The binder covers a surface made mostly of β-strands and adjoining loops on a ribosomal subunit interface protein from Candidatus Magasanikbacteria. It is a nanobody, numbered here sequentially along the chain. All structures and binding effects described are predicted by computation, not measured in the laboratory.

Target: MTINIQCSNIESSGALKQYTETKLLTLTKFFDNIQKIDADIGVRDHHHNKGKKYYAEVNVYIPGKIVRVAKDTEDLYKAIDKVKDHLKVELQKIKEKMRRQDRRTIRDQKVYKPEVE

Starting nanobody: QVQLQESGGGLVQAGGSLRLSCTVSGRTLDVIVIGWFRQAAGKGREFVAAMDVRRDKTYHTDSVKGRFTISKDSAKNTMYLQMNSLKPEDTAVYYCAHARFTYGATSESRYINWGQGTQVTVSS

Here is the predicted structure of the unmutated complex.
């Protein structure tokens, strides 16, 4: 699993990239089989967002789907934190929906001799 | 990785209509935004319209707003630019391109792979 971080209209730093990577890696605790994560973090070029000039946009790639969240804030680290927290919620929803679909599929199949696991 | 191919350009009289197509192939999962840009002879490439193809959210430059409509056919991996009420100043080579992020979608520097272009000529 790879995490690709792009910085826009800010200078990239090792500390910023490490913070972002560390935060986004925690998402693997809430969803199996994350394939990659693409992140764009920084300052907006043309904005009149009353003090909210920082943003984070993150795309989490899972099989057949991309989970995407973006946040604008007054503090870049806060934007990263908010995006990670929102992604956690979305990934948990997807995981539960998959569990319900699996239960329905098993129930709808006429399995005469269930396997021993 | 991602390849894009435009089609549907041609010669049309002012007030007429054309529909451009952008067919996408390769790693289509990496495509988040598809945008249309145009370049008139002797000028820079300018933004026309774009779509976040996962959320069906569209963006248009002011000069084409209300005249151009962007849409998609996901089964064919194709995006369309319907151009109505065409004017001579719409004459240009039209390019489609893709990006991984929605921020800065009006800036050509955010776009990764580009098509070869299709000529649109609007006569008086």
């Amino acid at each position: 699993m790879t995490i690709n971080i792009q910085c826009s209209n800010i200078e990239s730093s090792g500390a910023l990239k490490q913070y972002t990577e560390t935060k986004l890696l925690t998402l693997t605790k809430f969803f199996d089989n994350i394939q990659k994560i693409d992140a764009d973090i920084g300052v907006r070029d043309h904005h009149h967002n009353k003090g909210k000039k920082y943003y984070a946009e993150v795309n989490v790639y899972i099989p057949g789907k991309i989970v995407r969240v973006a946040k604008d804030t007054e503090d870049l680290y806060k934007a990263i934190d908010k995006v990670k927290d929102h992604l956690k919620v979305e990934l948990q929803k997807i995981k539960e929906k998959m569990r319900r679909q699996d239960r329905r599929t098993i129930r709808d199949q006429k399995v005469y001799k269930p396997e021993v696991e | 990785q991602v390849q894009l191919q435009e089609s549907g350009g041609g010669l049309v009289q002012a007030g007429g209509s054309l529909r451009l197509s952008c067919t996408v192939s390769g790693r289509t999962l990496d495509v988040i935004v598809i945008g249309w840009f145009r370049q008139a002879a002797g000028k820079g490439r300018e933004f026309v319209a774009a779509m976040d193809v996962r959320r069906d959210k569209t963006y248009h430059t002011d000069s084409v707003k209300g005249r151009f409509t962007i849409s998609k056919d996901s089964a064919k991996n194709t995006m369309y630019l319907q151009m109505n009420s065409l004017k001579p100043e719409d004459t240009a080579v039209y390019y489609c391109a893709h990006a991984r992020f929605t921020y800065g979608a009006t800036s050509e520097s955010r776009y990764i792979n580009w098509g070869q272009g299709t000529q649109v000529t609007v006569s008086s």

Initially, CDR3 lies against the target's D38, D40, Y55 and E57, CDR2 meets its R68, and CDR1 reaches its K36 and I66. Each variant mutates the reference, the best design so far, and is compared with it.

Per the model, S107R with R110K, both in CDR3, probably enhances recognition of the target. S107 has no steady contact, whereas R107 brings a positive charge just within reach of the target's D45. K110 preserves the arginine's hydrogen bond to target S8 and salt bridge with D40. Charge complementarity may help, but neither mutation is tested alone. Both enter the reference.

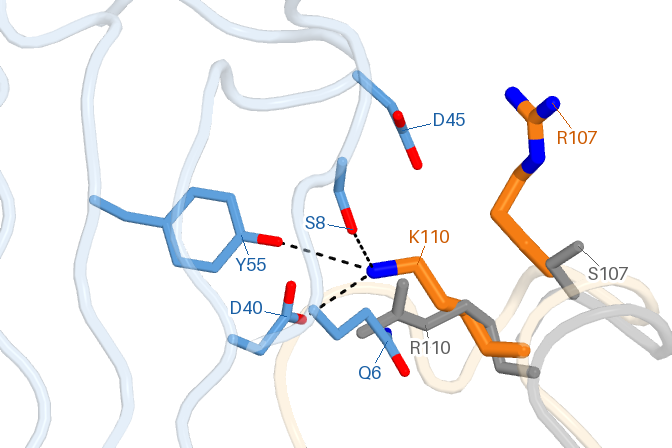
S107R and R110K near target S8, D40 and D45, with old side chains gray, new ones orange and target residues blue. Dashes in these pictures mark polar contacts in a single prediction; the text goes by what most predictions agree on, which may be fewer bonds.

The R107Y/K110R variant is set against the reference, and its predicted binding is inferior. Y107 rests against the target's D45 and hydrogen-bonds to it, while R110 makes the same contacts as lysine. The added contact may not compensate for losing a positive charge beside an aspartate, although the reversion at 110 could also matter. Neither is kept.

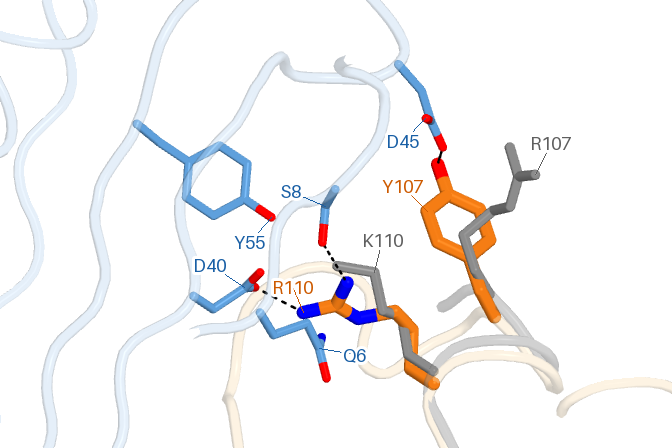
R107Y and K110R near target S8, D40 and D45.

I34V, in CDR1, appears beneficial to computed binding. Neither side chain touches the target steadily. Elsewhere, binder Y103 gains contact with target A70, and binder D30 moves near the like-charged D38. The smaller residue may let the loops settle differently, but the contacts offer no clear explanation. V34 is retained.

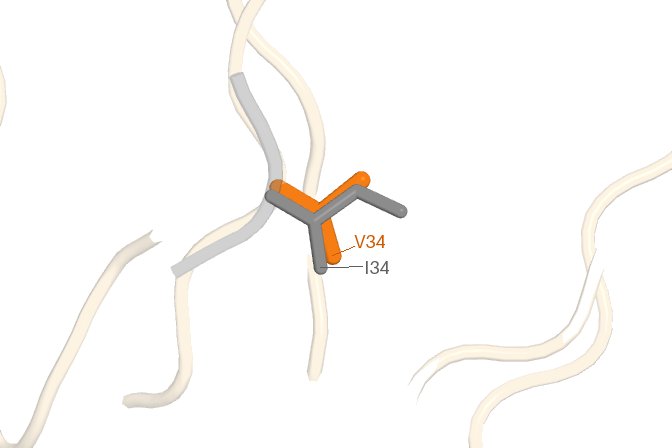
I34V, with no target residue close enough to be drawn.

According to the model, I32S in CDR1 with K110Q in CDR3 probably impairs recognition severely. No reliable binding arrangement emerges. In the reference, I32 grazes the target's N59, Y61, I66 and R68, and K110 pairs with D40. Losing nonpolar bulk, losing the charge, or both could be responsible. The reference stands.

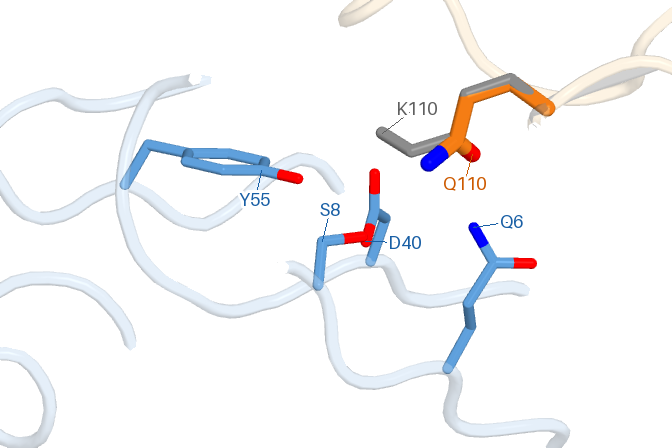
K110Q, overlaid on the earlier design's pose, near target S8 and D40.

When the CDR1 variant L29F is compared with the reference, its predicted binding is about the same. Leucine lies against the target's I66, and phenylalanine extends that contact to Y61, while binder D30 is no longer close to D38. Extra hydrophobic surface alone seems to offer little here, and leucine stays.

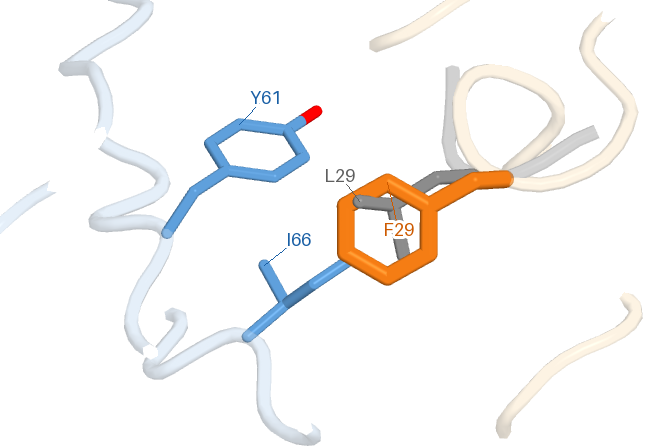
L29F beside target Y61 and I66.

T102R, in CDR3, appears strongly detrimental to modelled binding. Threonine hydrogen-bonds to the target's E57 through both backbone and side chain. Arginine keeps only the backbone bond and presses against the target's positively charged R68, which loses its salt bridge with binder D52 and its packing against R55. Repulsion and crowding probably disturb the neighboring CDR2 contacts. T102 remains.

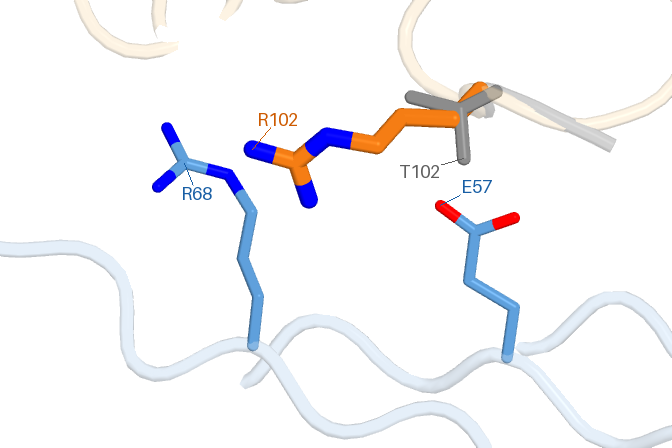
T102R beside target E57 and R68.

Per the model, L29R probably improves recognition of the target. In place of leucine's contact with target I66, arginine lies along Y61 and hydrogen-bonds to Q35 and the backbone of I62 and K65. Its long stem and hydrogen-bond-donating tip seem well matched to an aromatic surface bordered by backbone carbonyls. R29 joins the reference.

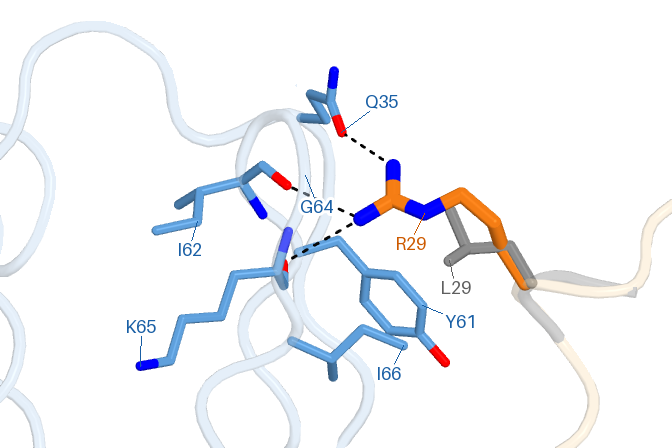
L29R near target Q35, Y61, I62, K65 and I66.

Set against the reference, the CDR3 variant G104A shows inferior predicted binding. Glycine only brushes the target's D45, and alanine instead brushes D40. Binder K110 loses its salt bridge with D40 and a hydrogen bond to Y55, suggesting that the methyl group disturbs these contacts while adding little of its own. The mutation is dropped.

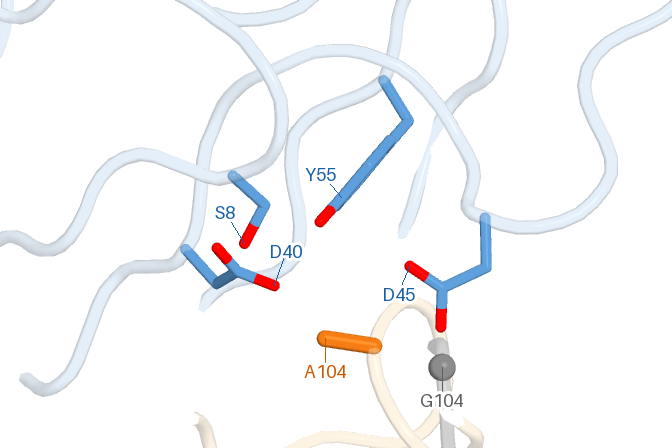
G104A near target D40, D45 and Y55.

R29E appears detrimental to predicted binding. Glutamate makes only glancing contact with the target's Y61 and I66, and arginine's hydrogen bonds disappear, as expected of a carboxylate that cannot donate to backbone carbonyls. A new hydrogen bond from binder Y103 to target R44 evidently does not make up the difference. R29 stays.

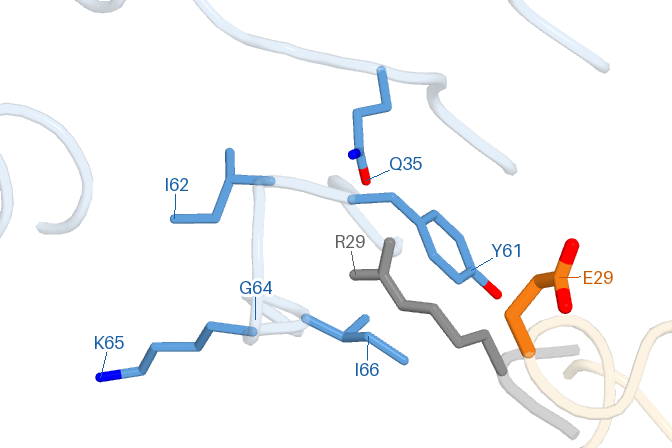
R29E near target Q35, Y61, I62, K65 and I66.

In the model, F101Y with R107H, both in CDR3, probably weakens recognition greatly. The variant cannot be placed on the target with confidence. In the reference, F101 covers the target's Q6, D38, A39, D40 and E57, and R107 by now forms a salt bridge with D45 and a hydrogen bond to N9. The added hydroxyl may fit poorly, or the shorter, mostly neutral histidine may fail to hold D45; the effects cannot be separated. Neither mutation is kept.

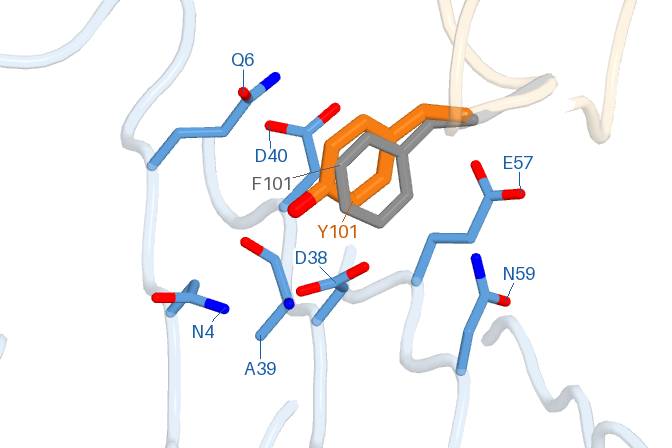
F101Y, overlaid on the earlier design's pose, near target Q6, D38, A39, D40 and E57.

The CDR1 variant D30W is weighed against the reference, and its computed binding is inferior. Tryptophan trades the salt bridge with target K36 for packing against K36 and Y61, and binder R29 loses its own contact with Y61. Although like-charge pairings with the target's K36 and D38 also disappear, the salt bridge and R29's placement seem to matter more. D30 remains.

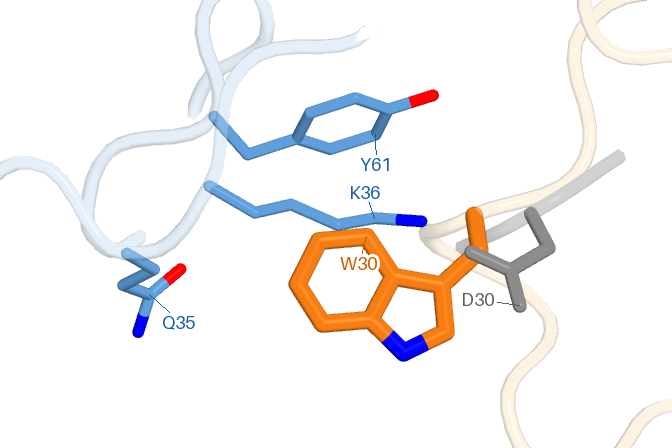
D30W near target Q35, K36 and Y61.

R107D appears highly detrimental to predicted binding. No dependable complex is obtained. The mutation removes the arginine that engages the target's N9 and D45 and would put a negative charge near D45, so repulsion plausibly replaces attraction. As a single change, it supports the importance of R107, which is retained.

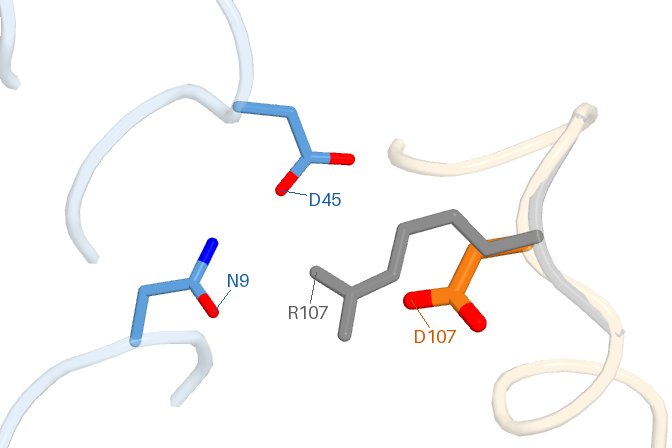
R107D, overlaid on the earlier design's pose, near target N9 and D45.

Per the model, R54Y in CDR2 with G104L in CDR3 probably enhances recognition. R54 only skims the target's I66 and R68, whereas Y54 settles on I66 and removes a positive charge near R68. L104 reaches the target's R44, D45 and Y55, packing that neither glycine nor alanine achieves. Binder Y103 gains contact with E57, while K110 loses its hydrogen bond to Y55 but still pairs with D40. Either mutation could account for the gain, and both enter the reference.

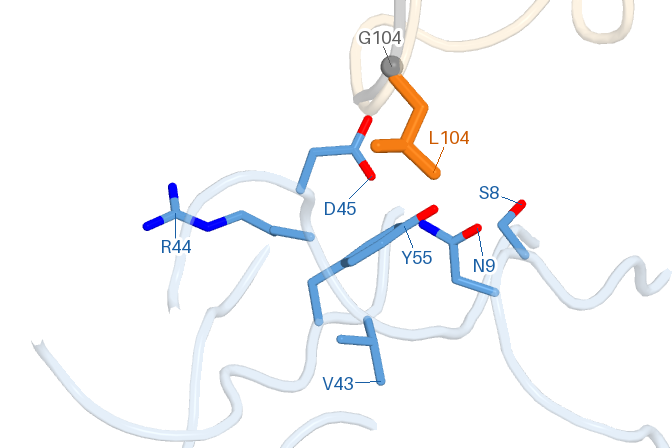
G104L near target R44, D45 and Y55.

Against this reference, the predicted binding of the CDR3 variant Y103T is essentially indistinguishable. Threonine gives up tyrosine's contacts with the target's R44, A70 and D72, but keeps the packing on Y55 and the backbone hydrogen bond to E57. It adds a side-chain bond to E57, while binder F101 reaches N59 and K110 regains Y55. These gains may offset the losses. Y103 stays.

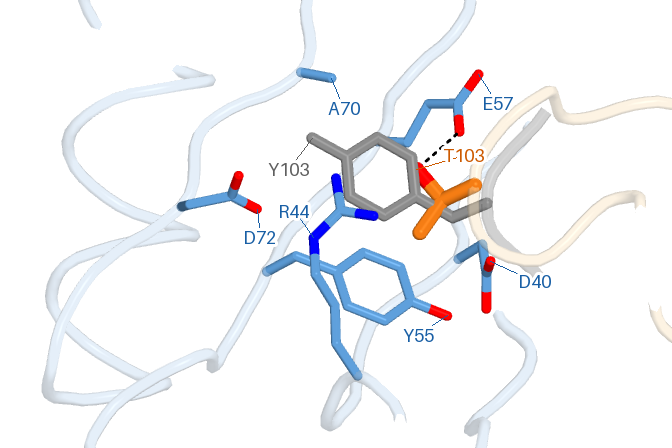
Y103T near target R44, Y55, E57, A70 and D72.

R29N with Y103N appears strongly detrimental to modelled binding. N29, probably too short to reproduce arginine's hydrogen bonds, only grazes the target's Y61 and I66. N103 keeps the Y55 contact and the backbone bond to E57, but lacks both tyrosine's reach and threonine's extra bond, and binder L104 loses contact with R44 and Y55. With CDR1 and CDR3 altered together, neither mutation can be singled out, and neither is kept.

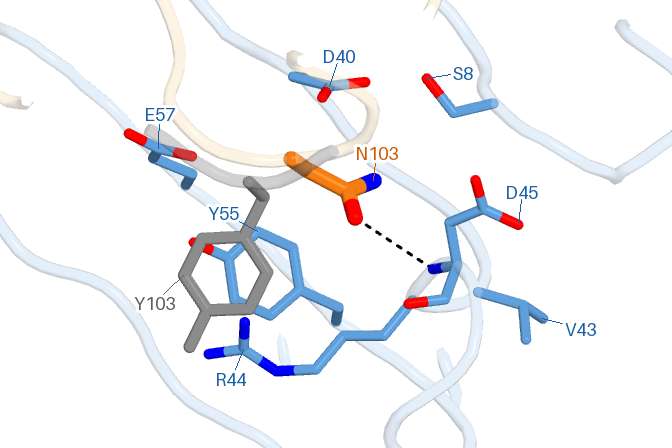
Y103N near target R44, Y55 and E57.

The best design overall carries L29R, I34V, R54Y, G104L, S107R and R110K. It is predicted, with a confidently modelled interface, to bind far better than the starting nanobody.

Final nanobody: QVQLQESGGGLVQAGGSLRLSCTVSGRTRDVIVVGWFRQAAGKGREFVAAMDVYRDKTYHTDSVKGRFTISKDSAKNTMYLQMNSLKPEDTAVYYCAHARFTYLATRESKYINWGQGTQVTVSS

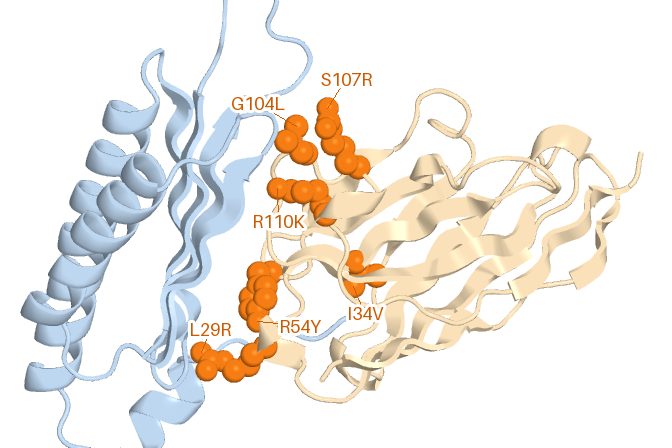
The final complex, with the target pale blue, the binder pale orange and side chains that differ from the start as orange spheres.

For this target, the predictions favor a CDR3 that meets the acidic surface with positive charge: R100 at the target's D38, R107 at D45 and K110 at D40. Between them, F101 lies across the strands, a small hydroxyl-bearing T102 bonds to E57, and either tyrosine or threonine serves at 103. In CDR1, they favor a long hydrogen-bond donor at 29, an acid at 30 facing the target's K36, and the smaller valine at 34. In CDR2, D52 and R55 hold the target's R68, and nonpolar packing from Y54 is favored jointly with that from L104 in CDR3. The predictions disfavor acids at 29 or 107, arginine at 102, tryptophan at 30 and alanine at 104, and more generally new contacts gained at the cost of an existing salt bridge.